# Editing a nanobody against a ChrR-like cupin protein

The target is a ChrR-like cupin domain-containing protein from Pseudomonadota.

Target sequence: MTKYVMKNEREFKDDSAVGHAIPRAVLYDGMGFQTSVVRMYKGQDLGMHRHDSWVQVFVLSGRLHCSIEDRECGPGDYYCVEPGDEHREIGLEDNTDILLIKALPNIQYQVEPQPV

Starting nanobody, numbered sequentially like the target: QVQLQESGGGLVQAGGSLRLSCAASGRTDSIELMGWFRQAPGKEREFVATVDGSDGSTVYADFVKGRFTLSRDNAKNMVYLQMNSLKPEDTAVYYCGADTEYDPFLRVSDLEYWGQGTQVTVSS

Modelled complex:
């Protein structure tokens, strides 16, 4: 089923379970994937962390620093973090919006049977 | 898989103290995050305090910083919340929550395990 979240329909919530002030708008959550827009602020330091999930980041606006290869990323830049890789992000500007896609590492895509 | 049981709630006057306890059982070695959350009538459940299972570091919500202290007893799989200087706005059902993953983007709604909740009521 087609699902839309238009830019003006995004609902940013600060519902962190770990005390970071990280507003985000969920675009899709299902089938082992979560897609959201996350808003970082200048100087926000996410600390060294790792995920069991595959994580993809696409910068929509602003700028951030990623510890992997010591890179800065701005609008249009992309990086991927493999499961278990430690990394740290720091926001370099207010209103740094990123598209965040998390996928479980063991997800198997199954093809549904074709109609006869 | 993991079961959580809260205790220690009750009625207290403003300025008073309570200590909440959460006992974990089952596959407790899989817990990477554990802590306390609260839900007031008509509001969404919100973060209060959590501990990182790997290094023991604790994080507190801004509205409770300085008044509440989270501690744990790993031998007993217990997490405690010492609540001091309680205010009427602290009135809520307090839940113990846990998850098998820790990351900075973890949402309250993502937590896999929850207790049944314990009522805290602070009278003015």
């Amino acid at each position: 089923m087609t699902k839309y979240v238009m830019k003006n329909e995004r609902e940013f919530k600060d519902d962190s379970a770990v005390g970071h002030a990280i507003p985000r708008a969920v675009l899709y959550d299902g089938m082992g994937f979560q897609t959201s827009v996350v808003r970082m602020y200048k100087g926000q330091d996410l600390g060294m962390h790792r995920h069991d999930s595959w994580v993809q980041v696409f910068v929509l606006s602003g700028r951030l620093h990623c510890s992997i290869e010591d890179r800065e990323c701005g609008p249009g830049d992309y990086y991927c973090v493999e499961p278990g890789d430690e990394h740290r992000e720091i926001g370099l500007e207010d209103n740094t919006d990123i598209l965040l896609i998390k996928a479980l590492p063991n997800i198997q895509y199954q093809v549904e049977p074709q109609p006869v | 898989q993991v079961q959580l049981q809260e205790s220690g709630g009750g009625l207290v006057q403003a300025g008073g103290s309570l200590r909440l306890s959460c006992a974990a059982s089952g596959r407790t070695d899989s817990i990477e995050l554990m802590g306390w959350f609260r839900q007031a009538p008509g509001k969404e459940r919100e973060f209060v305090a959590t501990v990182d299972g790997s290094d023991g570091s604790t994080v507190y919500a801004d509205f409770v910083k300085g008044r509440f202290t989270l501690s744990r007893d790993n031998a007993k799989n217990m997490v405690y919340l010492q609540m001091n200087s309680l205010k009427p706005e602290d009135t809520a059902v307090y839940y113990c929550g846990a998850d098998t993953e820790y990351d900075p983007f973890l949402r309250v709604s993502d937590l896999e395990y929850w207790g049944q909740g314990t009522q805290v009521t602070v009278s003015s």

Every structure and outcome here is computed, and none is measured in an assay.

## Design 1: E101→Y

When E101→Y is introduced into the starting nanobody's CDR3, predicted binding holds steady. The glutamate hydrogen-bonds to the backbone of target D52, whereas the tyrosine lies against target R50, H51 and D52. Elsewhere, binder D110 loses its salt bridge to target R24. Added surface contact may offset the lost polar bonds. The starting design remains the parent sequence, on which the next edits are made.

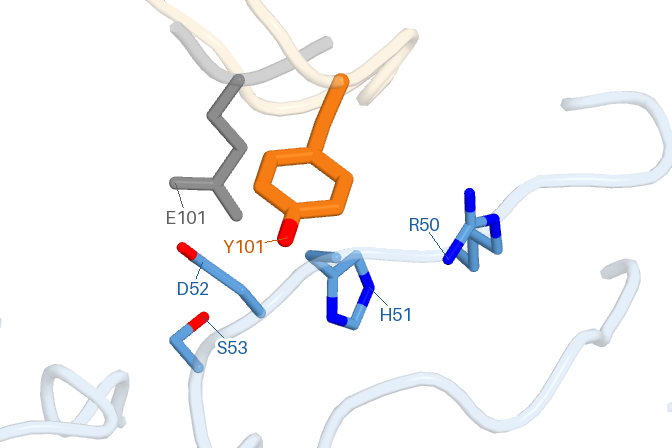
E101→Y beside target R50, H51, D52 and S53, with the old side chain gray, the new one orange and target residues blue. Here and below, any dashes link polar atoms that lie close in one sampled model; the text follows the consensus of the predictions, so the two can differ.

## Design 2: T50→Y/P104→S

All told, the T50→Y/P104→S variant is predicted to bind far more weakly. In the parent sequence, T50 of CDR2 hydrogen-bonds to the backbone of target A17, and P104 of CDR3 rests on target L46 and H49. The variant has no reliable modelled placement. Tyrosine may be too bulky, or serine may loosen a loop that proline stiffens, but the effects cannot be separated. Both edits are dropped.

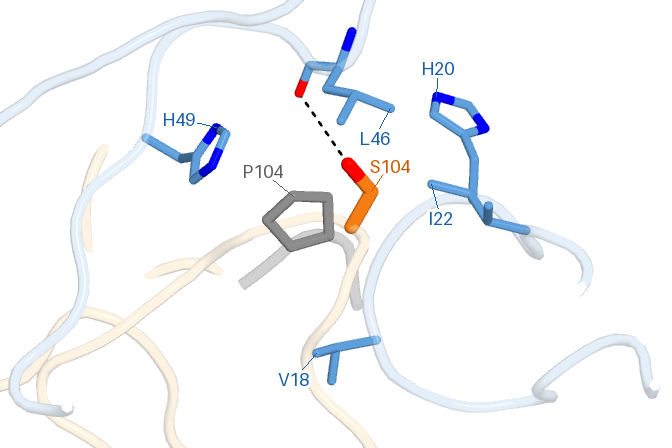
P104→S with target V18, H20, I22, L46 and H49.

## Design 3: P104→W

Scoring P104→W suggests unchanged binding. Tryptophan keeps the proline's contacts with target L46 and H49, reaches I22 and H51, and hydrogen-bonds to H20. However, neighbouring binder F105 loses touch with target I22 and L46. The large ring seems to take over surface that the loop already covers, and it is not retained.

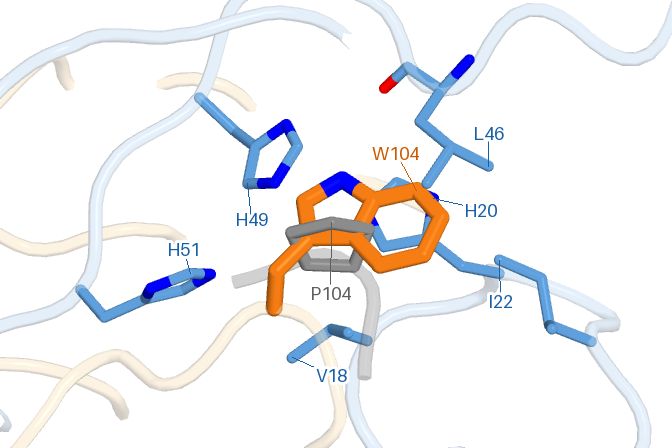
P104→W among target H20, I22, L46, H49 and H51.

## Design 4: R107→Y/V108→I

When R107→Y/V108→I is introduced into CDR3, predicted binding improves. Binder R107 holds a positive charge close to target R24. Tyrosine still lies against target D15 and R24, but is neutral, and it both touches I22 and hydrogen-bonds to its backbone. Isoleucine preserves the valine's backbone bond with target D15 and contact with A17, while adding packing against D15.

Relief of charge repulsion and a closer fit could both contribute, although this design cannot divide the credit. The variant becomes the parent sequence.

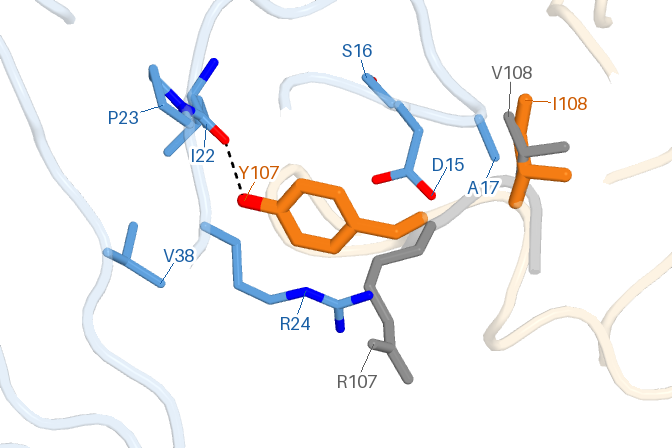
R107→Y/V108→I with target D15, A17, I22 and R24.

## Design 5: L111→I

All told, the L111→I variant is expected to bind no differently. Both isomers touch target A17 from this CDR3 position, so the small hydrophobic contact appears indifferent to where the side chain branches. Leucine stays.

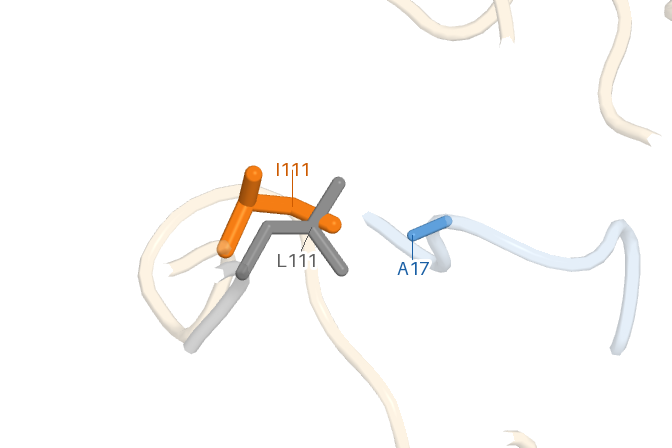
L111→I next to target A17.

## Design 6: E101→T/D110→V

Scoring E101→T/D110→V suggests much poorer binding. In the parent sequence, E101 bonds to the backbone of target D52, while CDR3 residue D110 forms a salt bridge with target R24 and a hydrogen bond with Q34. No trustworthy complex emerges for the variant. Since position 101 accepts tyrosine, suspicion leans toward the valine, which can make neither of the aspartate's interactions, but threonine may also be at fault. Neither edit is kept.

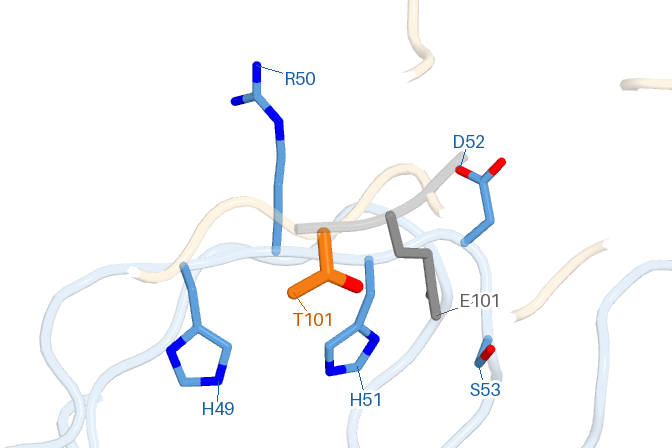
E101→T near target H49, R50, H51, D52 and S53.

## Design 7: Y102→N/P104→E

When Y102→N/P104→E is introduced into CDR3, predicted binding declines. Binder Y102 leans on target V18, which the smaller asparagine only grazes. Glutamate at 104 keeps contact with target L46 and H49 and hydrogen-bonds to the latter, but gives up H20 and brings a negative charge near target E89. Lost hydrophobic cover and new repulsion are both plausible costs. The parent sequence stands.

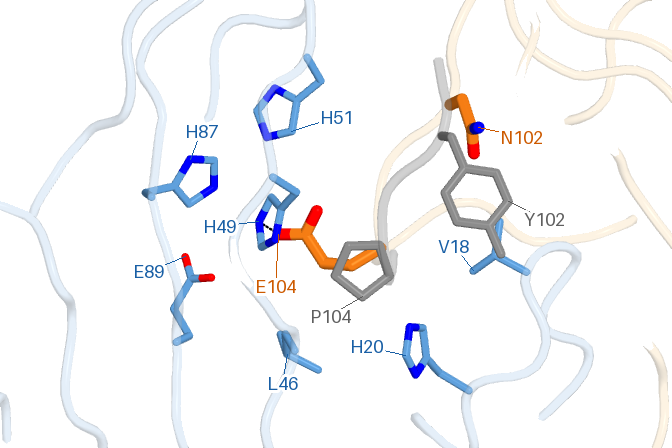
Y102→N/P104→E with target V18, H20, L46, H49 and E89.

## Design 8: D103→N

All told, the D103→N variant is predicted to bind more strongly. In the parent sequence, this CDR3 aspartate touches and hydrogen-bonds to target H51, whereas the asparagine settles against H49. Binder F105 now reaches target H51, and V59 of CDR2 meets target V18.

The edit removes a charge with little change in size. A neutral amide may be easier to bury beside these histidines, though the contacts alone do not establish the cause. N103 is carried forward.

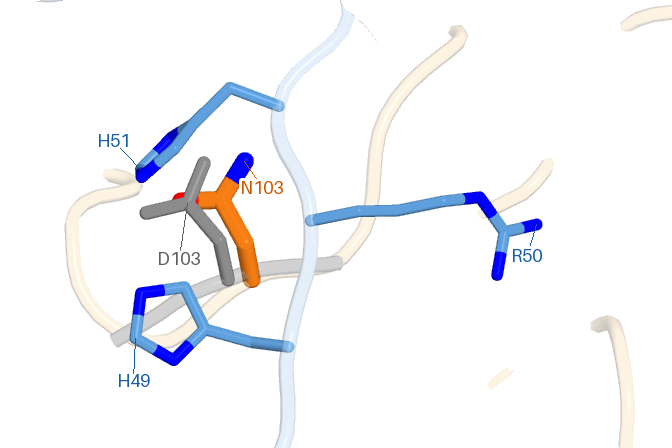
D103→N beside target H49, R50 and H51.

## Design 9: F105→L/Y107→R

Scoring F105→L/Y107→R suggests much poorer binding. Binder F105, in CDR3, fills a largely hydrophobic pocket lined by target I22, V38, L46, H51 and L100, of which leucine touches only I22. Arginine at 107 gains a salt bridge to target D29, but loses the bond to the I22 backbone and again places positive charge near R24. Either change could account for the loss, and the pair is discarded.

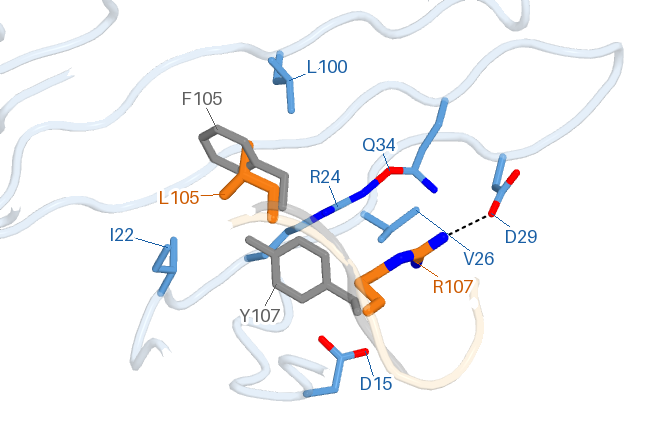
F105→L/Y107→R with target D15, I22, R24, D29 and L100.

## Design 10: I108→E/S109→R

When I108→E/S109→R is introduced into CDR3, predicted binding falls sharply. Glutamate retains the backbone bond with target D15 but loses the isoleucine's packing against D15 and A17. Binder S109 hydrogen-bonds to target R24; arginine instead sets a like charge beside it while pairing with D29. Again, a salt bridge to D29 is apparently too little to cover the accompanying losses. The parent sequence is unchanged.

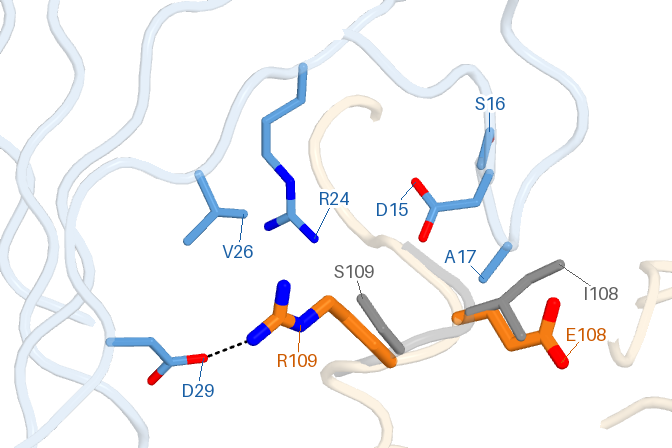
I108→E/S109→R with target D15, A17, R24 and D29.

## Design 11: S109→A

All told, the S109→A variant is expected to bind no differently. Alanine loses the hydrogen bond to target R24 and merely brushes D15 and R24. The bond thus seems dispensable, so the preceding loss more likely comes from the arginine itself, the glutamate at 108, or both. Serine is retained.

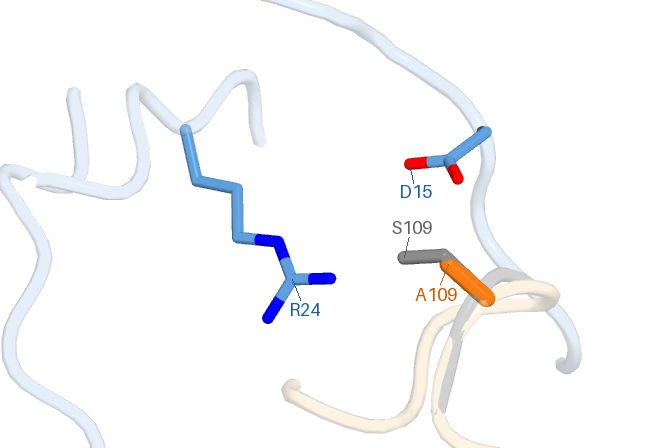
S109→A near target D15 and R24.

## Design 12: F105→T/D110→H

Scoring F105→T/D110→H suggests far weaker binding. The variant cannot be placed on the target with confidence, so only the old contacts offer clues. Threonine is smaller and more polar than the phenylalanine that occupies the target's pocket, and histidine lacks the negative charge with which binder D110 pairs with target R24. Their separate costs are unknown, and both edits are set aside.

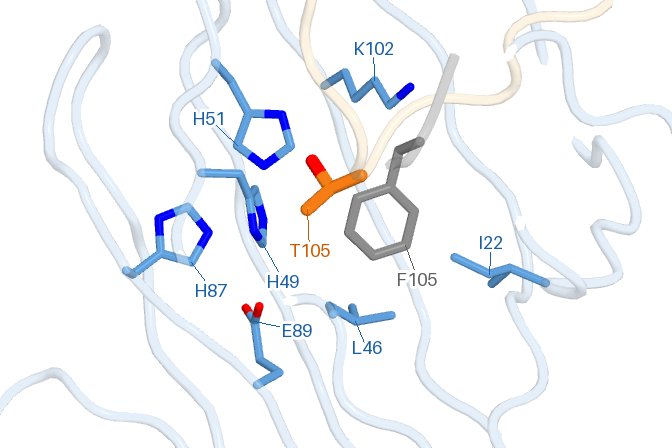
F105→T, laid onto the earlier design's pose, with target I22, L46, H49, H51 and K102.

## Design 13: Y107→I

When Y107→I is introduced into the parent sequence, predicted binding drops steeply. Isoleucine still touches target D15 and R24, but has no hydroxyl to offer the I22 backbone. The contacts of binder P104 with target H20, and of binder V59 with target V18, also disappear. Being neutral and hydrophobic is evidently insufficient here; the tyrosine's reach, flat ring and hydrogen bond probably matter. Tyrosine stays.

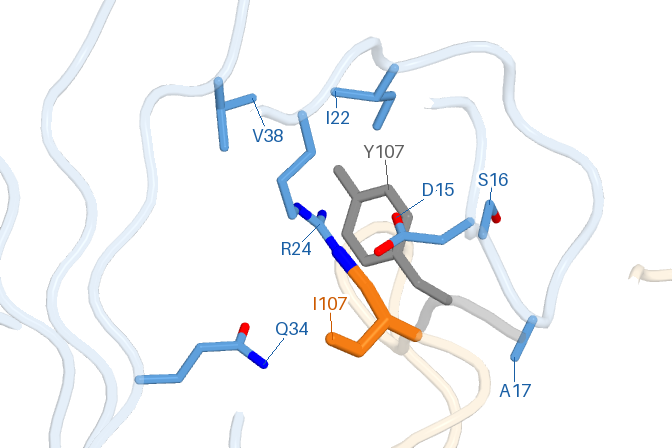
Y107→I with target D15, I22, R24, Q34 and V38.

## Design 14: Y107→R

All told, the Y107→R variant is predicted to bind far more weakly. Arginine touches target D15, R24 and V26 and pairs with D29, but it sits near the like charge of R24 and, as with isoleucine, the bond to the I22 backbone is gone.

This reversion is not kept. It supports tyrosine as a source of the gain in design 4, and it is enough to explain design 9 without blaming the leucine at 105.

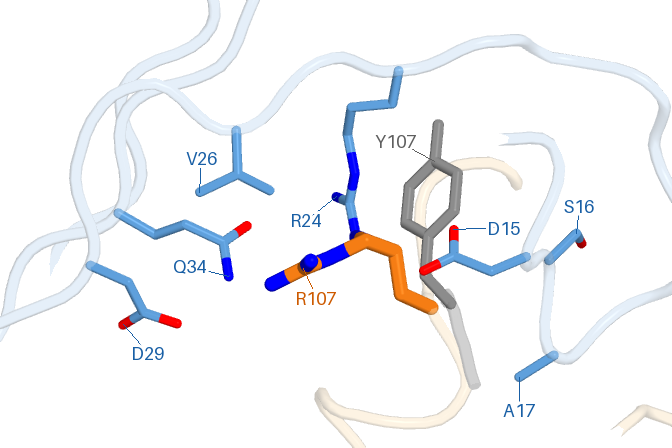
Y107→R with target D15, R24, V26 and D29.

## Design 15: E101→Y/F105→L

Scoring E101→Y/F105→L suggests poorer binding. Tyrosine lies against target H51 and D52 without the glutamate's bond to the D52 backbone. Leucine touches only target I22, giving up the rest of the pocket and a backbone hydrogen bond to target K102. Because E101→Y alone is neutral, the emptier pocket is a plausible cause, but that comparison comes from an earlier parent sequence. Both edits are dropped.

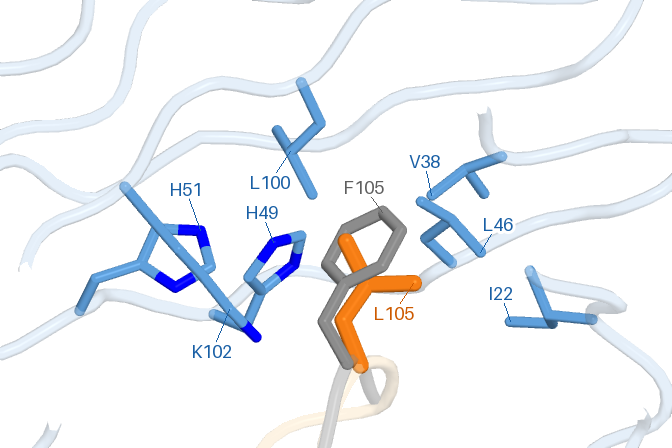
F105→L with target I22, V38, L46, H51, L100 and K102.

## Design 16: F105→L/L106→M

When F105→L/L106→M is introduced into CDR3, predicted binding improves. Leucine at 105 again touches only target I22. Methionine at 106 does what the leucine before it does, bonding backbone to backbone with target A17 and resting on V18. The gains lie elsewhere: binder N103 hydrogen-bonds to target H51, and binder S109 to target D15.

The contacts at the edited positions do not explain the result. Flexible methionine may let the loop settle differently around the smaller residue at 105, but neither edit is tested alone. The pair enters the parent sequence, showing that a full pocket is not essential in every context.

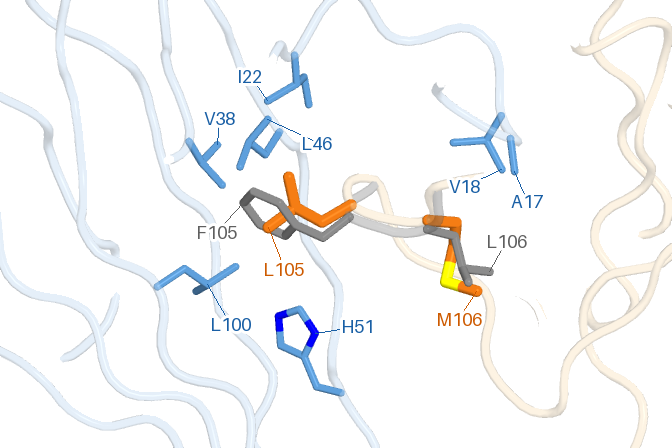
F105→L/L106→M with target A17, V18, I22, V38 and L46.

## Design 17: T50→V

All told, the T50→V variant is expected to bind no differently. Valine, similar in shape to threonine, trades the hydrogen bond to the target A17 backbone for contact with V18, while binder V59 loses its own contact with V18. The exchange appears even, so that bond's loss alone is unlikely to explain design 2. Threonine stays.

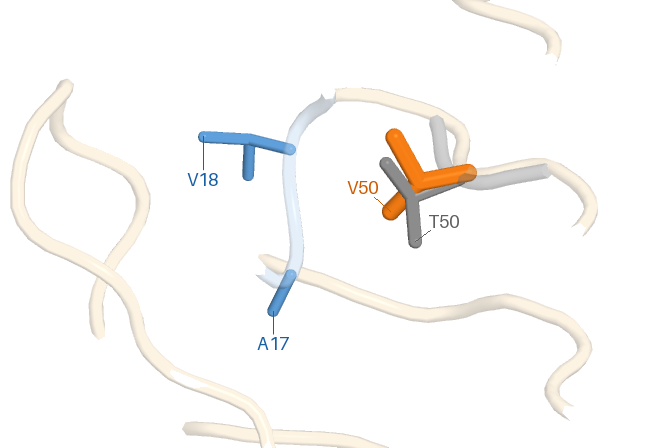
T50→V beside target A17 and V18.

## The resulting nanobody

Design 16 is the best overall, carrying D103→N/F105→L/L106→M/R107→Y/V108→I. Its modelled interface is confident, and its predicted binding is far better than that of the start.

Final sequence: QVQLQESGGGLVQAGGSLRLSCAASGRTDSIELMGWFRQAPGKEREFVATVDGSDGSTVYADFVKGRFTLSRDNAKNMVYLQMNSLKPEDTAVYYCGADTEYNPLMYISDLEYWGQGTQVTVSS

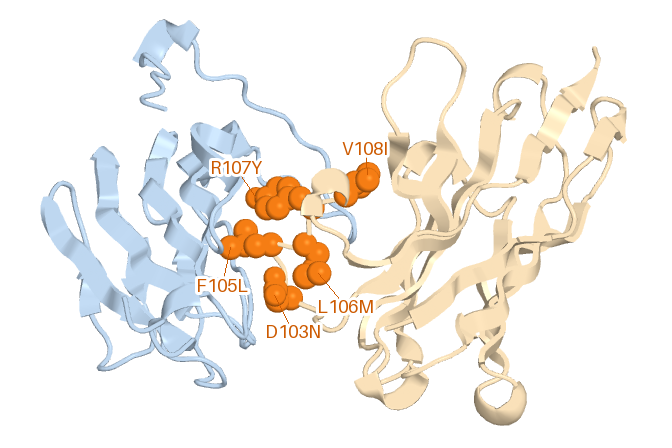
The whole final complex, with the target pale blue, the binder pale orange and side chains that differ from the start as orange spheres.

## What this target wants from a binder

The predictions favor an interface carried by CDR3. Binder residues 106 and 108 bond through their backbones to target A17 and D15, with methionine and isoleucine supplying hydrophobic contact. Binder Y102, V59, L111 and framework residues F37 and F47 surround the target's A17–V18 loop.

The clearest predicted preference is tyrosine at binder 107, lying against target R24 and bonding to the I22 backbone. Neutral asparagine is favored over aspartate at 103, beside target H49 and H51. Position 105 appears to suit a hydrophobic residue, with leucine favored only alongside M106. D110, which pairs with target R24 and K102 in the final model, seems worth preserving, though it is never changed alone.

There is room for variation without predicted gain: valine at 50, tyrosine at 101, tryptophan at 104, alanine at 109 and isoleucine at 111. The predictions argue against isoleucine or arginine at 107 and, more generally, against positive charge beside target R24, even when it reaches D29. On the weaker evidence of paired edits, they also discourage tyrosine at 50, small polar residues at 102, 104 and 105, and glutamate at 104 or 108.